# Mutating a nanobody against ClpS

The target is the ATP-dependent Clp protease adapter protein ClpS: MPRNTSHEHDHGLMVEASKPEVAPPPRYQVLLLNDDYTPMDFVVTVLEQFFNLNLEQATQIMLHVHTRGRGVCGVYSREVAESKVAQVNEFSRMNQHPLLCTMEQA

The starting binder is a 123-residue nanobody: QVQLVESGGGLVQPGGSLRLSCAASGFTFSSYSMTWVRQAPGKGPEWIATILKNGLSGYDDSTKGRFTISRDNAKNTLYLQMTSLKPEDTALYYCAKLDLEKSFNFERSIDYRGPGTQVTVSS

Computed backbone of the complex, before any changes:
Amino acid sequence: MPRNTSHEHDHGLMVEASKPEVAPPPRYQVLLLNDDYTPMDFVVTVLEQFFNLNLEQATQIMLHVHTRGRGVCGVYSREVAESKVAQVNEFSRMNQHPLLCTMEQA
Amino acid sequence: QVQLVESGGGLVQPGGSLRLSCAASGFTFSSYSMTWVRQAPGKGPEWIATILKNGLSGYDDSTKGRFTISRDNAKNTLYLQMTSLKPEDTALYYCAKLDLEKSFNFERSIDYRGPGTQVTVSS
């Protein structure tokens, strides 16, 4: 359709169309799970490197993993959460730690 | 021999404050992370807060913002400052020495614990 270059003046009537309600996309939380063998310093490193957390934030989450068995690292779209899980698990295994990262719908 | 002795507990009204102390001896206090745990009647142990040997700390969500863990390495003493106390905070509070190089599992990382001090929050 060709574009009209005429200047549009203020109209006194606007037609407002009703938009369909769209449910927001589901969100997923990414978790680290406790184990008996992964050093706490490694858990802090993972949190800082993959979840954009500062040292204080990473320490708080590490202590939750240590004491509660799991800690929430962040909440993301499905595709981003899947990427984070894969990256963290690959990094952990490359460093010979059993640290497990997983996700669940928030 | 490692000793941990808690003090500062007692009876307090809701909304009140208490400061718990944990006097440590028999080890190099500044070289170890320390934790507070509480246990209410009929419940399992509940983690409250940990302060690492580097001075960083973390808190359970139920007490974050109301409780503050701190340490004085010159006095070999661990503290828990409690404010805005609620009846559900009623418990035996004990401190523990952690060996975080031993295990990532919390219960296995507890090296020694004290006998505890009772906190009762009641009208």

Residues are numbered sequentially along each chain, not by an antibody scheme. The site includes a helical stretch of ClpS, from L55 to R68, and a neighbouring pocket lined by N34, M40, V43, M62, V65 and H66. The nanobody's CDR2 and framework lie along the helical stretch, while CDR3 reaches the pocket and surrounds target H66.

All structures and outcomes here come from computation, not measurement. Each design is made from the best one so far, called the reference, and compared with it.

## Design 1: L56→K

In CDR2, L56 rests against target L55, E56 and T59. The prediction is that L56→K may render the binder less potent than the reference. Lysine reaches the same residues, so the cost probably comes from placing a charge where a branched, nonpolar side chain sits comfortably. Leucine stays.

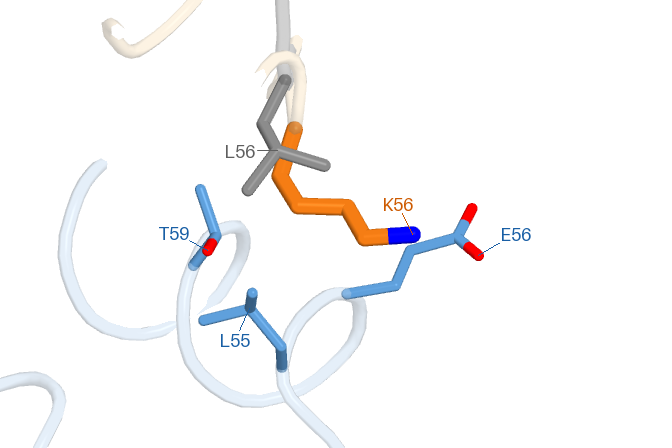
L56→K beside target L55, E56 and T59, with the old side chain gray, the new one orange and target residues blue. Dashes in these pictures mark polar contacts in a single prediction; only those that persist from model to model count as bonds in the text.

## Design 2: G58→Y/F106→T/S109→N

G58 in CDR2 grazes target Q60 and L63. In CDR3, F106 lies against target H66 and T67, and both its backbone and S109 hydrogen-bond to H66. The variant looks, in the model, like a far worse binder than the reference and is dropped. No reliable binding arrangement emerges, and this design alone cannot assign the blame to any one mutation.

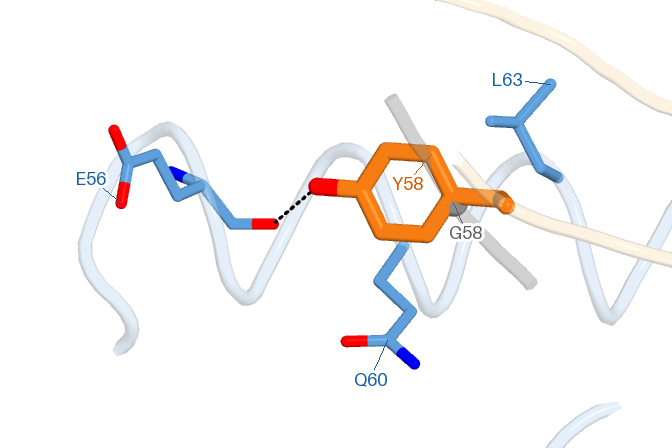
G58→Y with target E56, Q60 and L63.

## Design 3: G58→F

Here binder G58, only lightly touching target Q60 and L63, changes alone. The predicted effect on binding is strongly negative, so glycine remains. Again the binder cannot be placed with confidence. Both designs with a ring at this position fare badly, suggesting that the chain runs too close to the target helix to accommodate one.

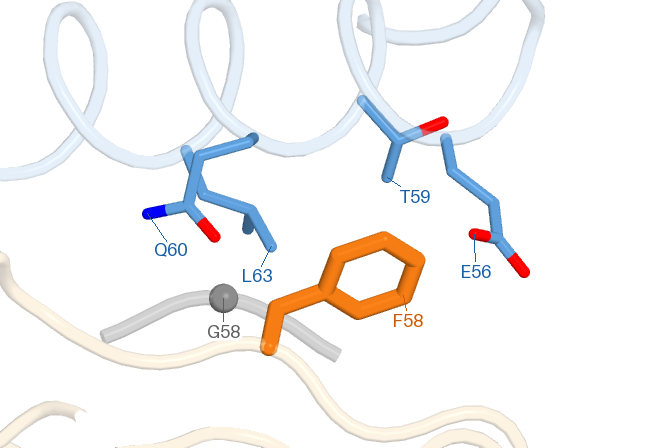
G58→F with target E56, T59, Q60 and L63.

## Design 4: F104→G

F104 in CDR3 occupies the pocket, touching target N34, M40, V43, M62, V65 and H66, and its backbone hydrogen-bonds to H66. Introduced into the reference, F104→G produces a predicted gain in binding, and this design becomes the reference.

Glycine gives up the side-chain packing but keeps the H66 bond, adding backbone hydrogen bonds to target N34 and the main chain of D36. Its flexibility plausibly lets CDR3 turn in a way that suits this polar target loop.

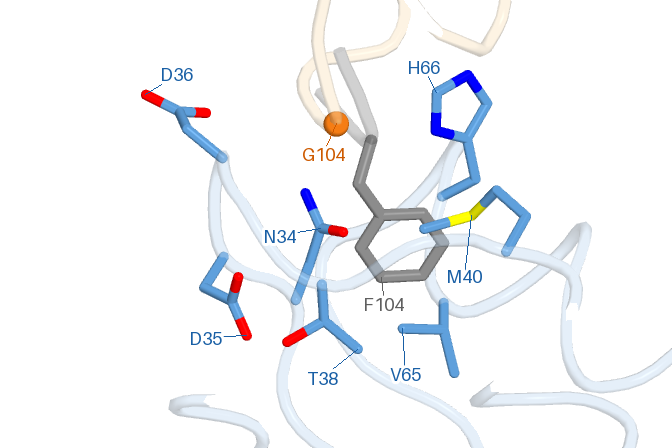
F104→G among target N34, D35, D36, T38, M40, V65 and H66.

## Design 5: T50→P/L100→G/S103→T

T50 in CDR2 contacts target L63. In CDR3, L100 leans on target H66, and S103 brushes D36 and H66. For binding, the combination is predicted to be highly detrimental, and it is discarded. The model finds no trustworthy pose. Proline may distort the backbone and glycine removes a packing side chain, but their effects cannot be separated.

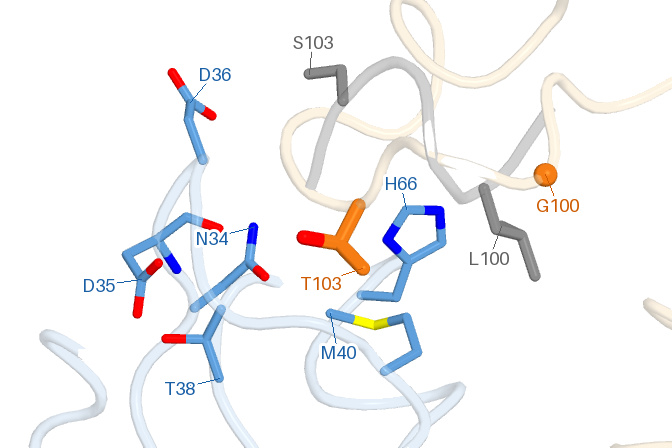
S103→T and L100→G, with the variant laid onto the earlier design's pose, near target N34, D35, D36, T38, M40 and H66.

## Design 6: L100→S/N105→H/F106→H

These CDR3 residues gather around target H66: L100 packs against it, F106 covers it and T67, and N105 skims it along with N34 and D36. The mutations are expected to render the binder far less potent, and none is kept.

S100 has no stable contact, and H105 remains peripheral. H106 retains the packing and forms a main-chain hydrogen bond with target H66. The loss of nonpolar surface around that residue may outweigh the added bond.

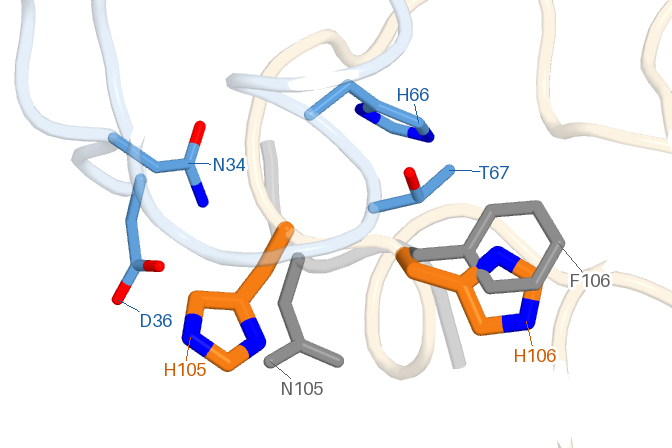
F106→H and N105→H with target N34, D36, H66 and T67.

## Design 7: F106→N

This mutation replaces only the CDR3 ring lying on target H66 and T67. The modelled variant looks like a much worse binder than the reference, which stands. Asparagine scarcely reaches H66. Binder L100 also loses its packing there, and G104 loses its bond to target D36, so the ring may help hold the surrounding loop in place.

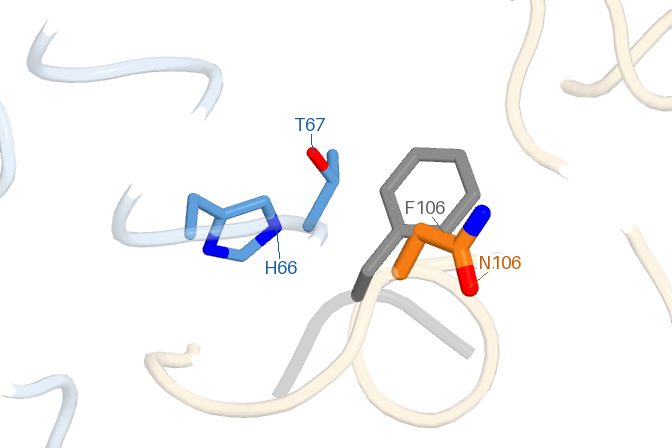
F106→N with target H66 and T67.

## Design 8: T50→V/S103→D/F106→D

Binder T50 sits against target L63, S103 lightly touches D36 and H66, and F106 covers H66 and T67. The computed effect on binding is strongly negative, and the design is set aside. With no dependable pose, explanations are tentative: the ring is gone, and binder D103 could repel target D36.

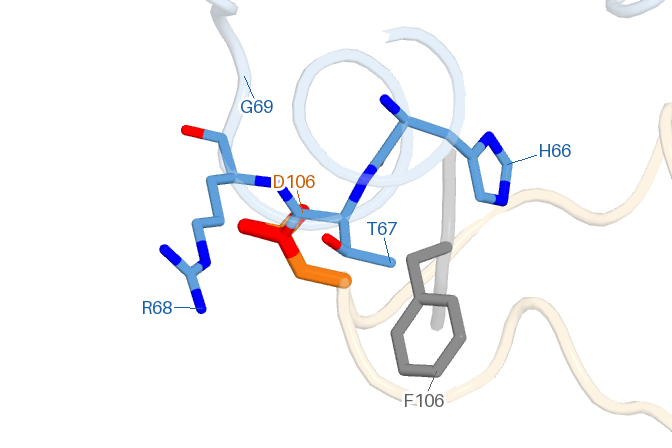
F106→D with target H66, T67, R68 and G69.

## Design 9: L52→T

In the current reference, CDR2 residue L52 makes only glancing contact with target T59, M62 and L63. Introducing threonine produces a predicted loss in binding, so leucine stays.

T52 grazes only target T59. Binder S103 gains a hydrogen bond to the target D36 backbone, but binder W47 loses its packing on H64, and Y59 its bond to Q60. Leucine may help seat the nanobody along the helix despite its light contacts.

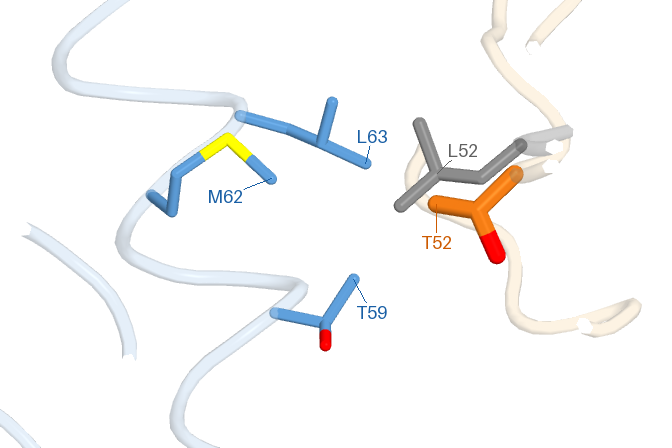
L52→T with target T59, M62 and L63.

## Design 10: F106→T

Binder F106, resting on target H66 and T67, becomes a small, branched, polar residue. For predicted binding, this is very detrimental, and the reference is unchanged. T106 makes a backbone hydrogen bond to target H66 but loses the packing, while binder G104 loses its bond to N34. A hydrogen bond apparently cannot replace the ring's broad surface.

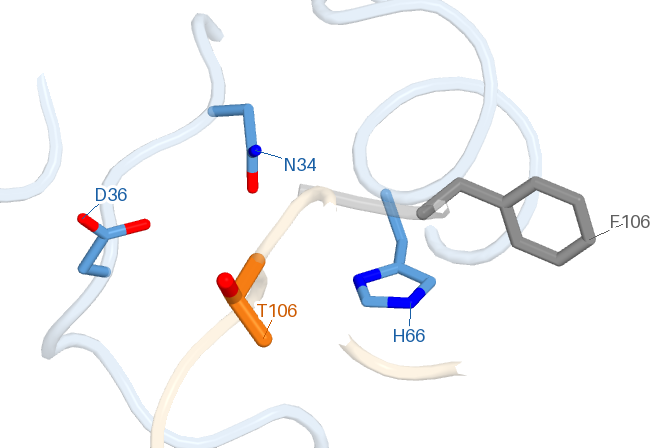
F106→T, with the old binder laid onto the new pose, near target N34, D36 and H66.

## Design 11: S103→L

S103 in CDR3 has only marginal contact with target D36 and H66. By prediction, S103→L may render the binder more potent, and this design becomes the reference.

Leucine nestles against target N34, D35, V43, V65 and H66, and its backbone pairs with that of T38. Binder E101 gains a main-chain bond to target M40, and K102 meets Y37 and T38, although G104 loses its D36 bond. Leucine seems to refill the pocket that F104 once occupied, with glycine still available for the turn.

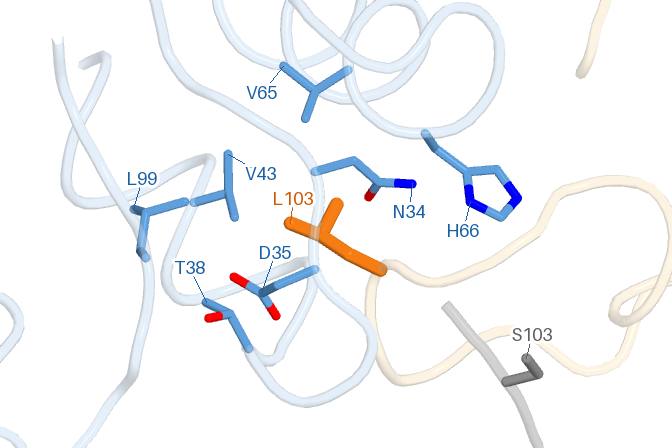
S103→L, with the old binder laid onto the new pose, among target N34, D35, T38, V43, V65, H66 and L99.

## Design 12: L100→I

Binder L100 now touches target M40 as well as H66. The computed variant looks like neither a better nor a worse binder than the reference, which is retained. Isoleucine keeps both contacts, though binder L52 loses its packing on target T59. Similar size and hydrophobicity probably explain the tolerance.

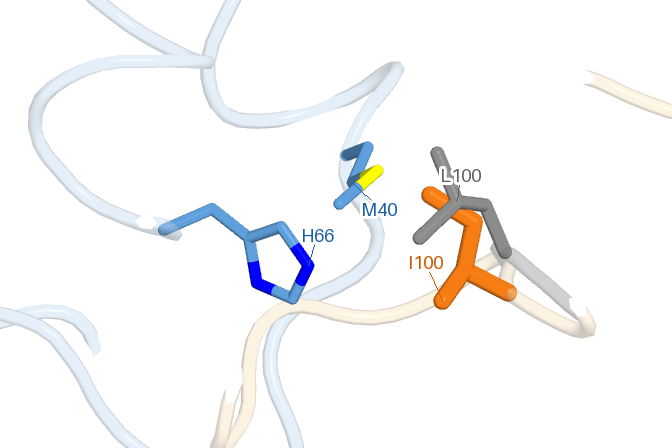
L100→I with target M40 and H66.

## Design 13: L103→F

Binder L103 sits among target N34, D35, V43, V65 and H66, with a backbone bond to T38. The predicted effect of phenylalanine on binding is negative, so leucine is kept. The ring preserves these contacts and also reaches target M40 and M62, but binder K102 slips off T38. The larger side chain may displace the loop: touching more residues need not mean fitting better.

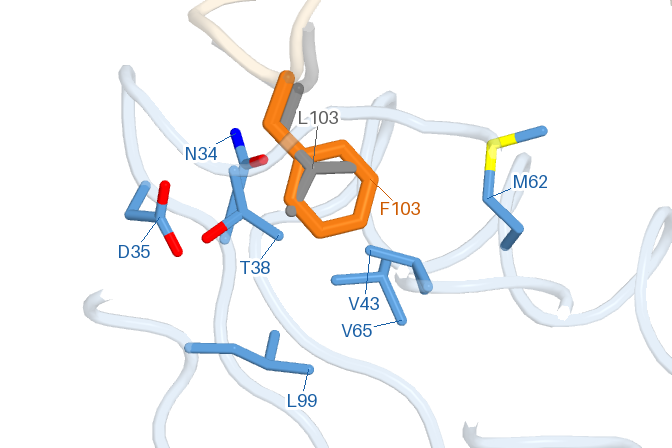
L103→F among target N34, D35, T38, V43, M62, V65 and L99.

## Design 14: G104→F

The backbone of binder G104 now hydrogen-bonds to target N34, D35 and H66. Restoring phenylalanine produces a loss in modelled binding, and glycine stays.

With L103 in the pocket, the ring lies on target D36, and the N34 bond disappears. Binder L103 and F106 gain contacts, while L52 and K102 lose some. The starting design also lacks that N34 bond, which suggests that glycine allows a backbone shape that phenylalanine resists.

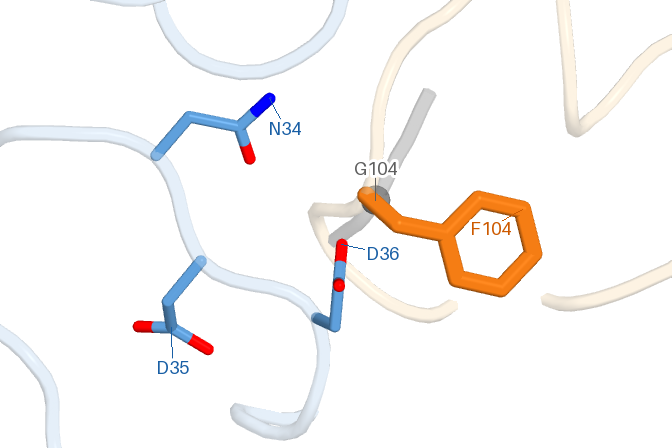
G104→F with target N34, D35 and D36.

## Design 15: F106→Y

This mutation adds a hydroxyl to the CDR3 ring covering target H66 and T67. For binding, it is predicted to be detrimental, and it is not adopted. Tyrosine touches the same residues, while binder L52 loses its packing on target T59. That loss also accompanies the neutral L100→I, so the contacts do not explain the result.

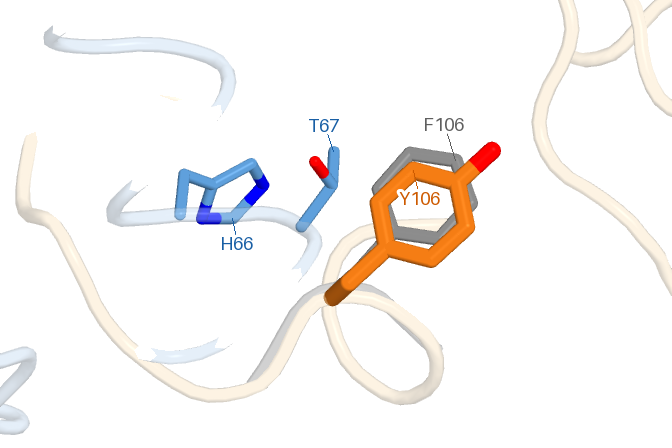
F106→Y with target H66 and T67.

## Design 16: L52→K/L100→F/E101→I

Binder L52 contacts target T59, L100 lies on M40 and H66, and E101 pairs its backbone with that of M40. Together, the mutations are expected to render the binder far less potent, and they are dropped.

K52 forms a salt bridge with target D41, F100 additionally reaches L63, and I101 keeps the backbone bond. Binder L103 gains packing on target T38, while R108 loses a salt bridge to D36. The contacts do not readily account for so large a decline.

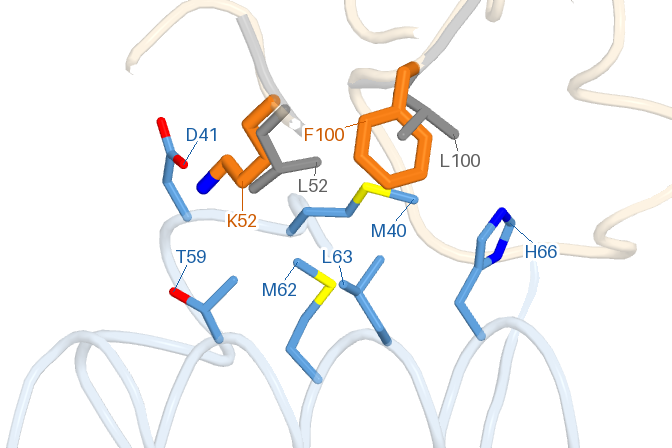
L100→F and L52→K with target M40, D41, T59, M62, L63 and H66.

## Design 17: S33→A/N105→L/F106→W

S33 in CDR1 has no stable target contact. In CDR3, N105 skims target N34, D36 and H66, and F106 covers H66 and T67. In the prediction, the variant looks like a better binder than the reference and replaces it.

A33 and L105 engage the target no more than their predecessors, and W106 keeps the same partners. Binder L103 gains packing on target T38, while L100 and S109 lose their H66 contacts and R108 its D36 salt bridge. Tryptophan's broader ring may cover the helix better, but no design isolates it, so the credit belongs to the combination.

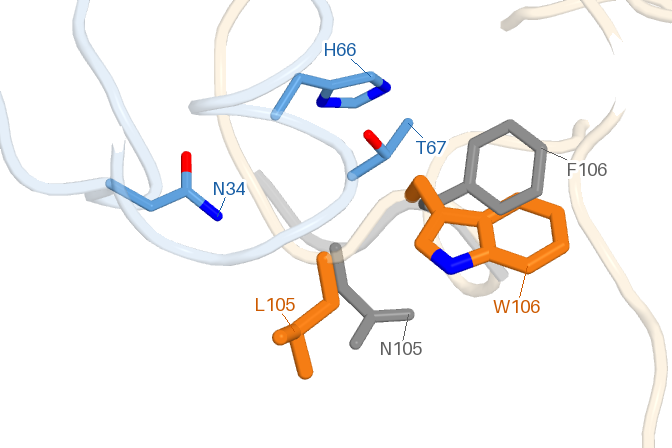
F106→W and N105→L with target N34, H66 and T67.

## The resulting nanobody: S33→A/S103→L/F104→G/N105→L/F106→W

Design 17 is the best overall, with a confidently modelled interface and far better predicted binding than the start.

Its sequence is: QVQLVESGGGLVQPGGSLRLSCAASGFTFSSYAMTWVRQAPGKGPEWIATILKNGLSGYDDSTKGRFTISRDNAKNTLYLQMTSLKPEDTALYYCAKLDLEKLGLWERSIDYRGPGTQVTVSS

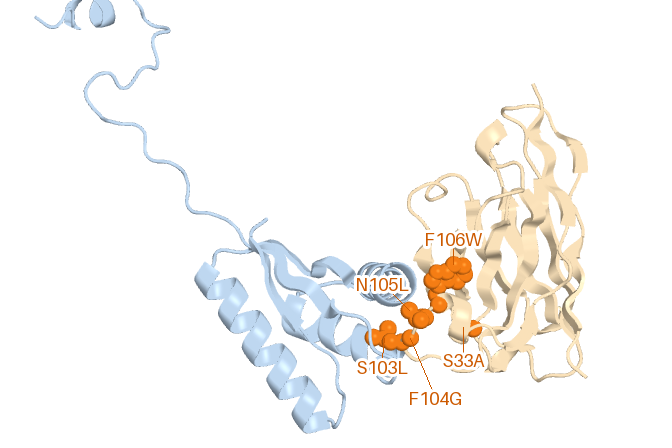
The whole final complex, with ClpS pale blue, the nanobody pale orange and side chains that differ from the start as orange spheres.

## What ClpS wants from a binder

Along the target helix, the predictions favor keeping the original surface. Binder W47 lies on target L63, H64 and T67, T50 on L63, L52 on M62, and L56 on L55, E56 and T59. The backbone of binder Y59 bonds to target Q60 and H64, and the acidic framework residues D60 and D61 pair with target R68.

In CDR3, they favor leucine at 103 to fill the pocket and glycine at 104 beside it. Backbone hydrogen bonds from binder positions 101, 103 and 104 then engage target M40, T38, N34, D35 and H66. Position 106 does best with a large, mostly nonpolar ring over target H66 and T67: phenylalanine, or tryptophan alongside A33 and L105. Position 100 accepts leucine or isoleucine.

The predictions disfavor a ring at binder position 58, lysine at 56, threonine at 52, phenylalanine at 103 or 104, and tyrosine or small polar residues at 106. Overall, they favor hydrophobic side chains sized to fit their sites while leaving the CDR3 backbone free to hydrogen-bond with the target.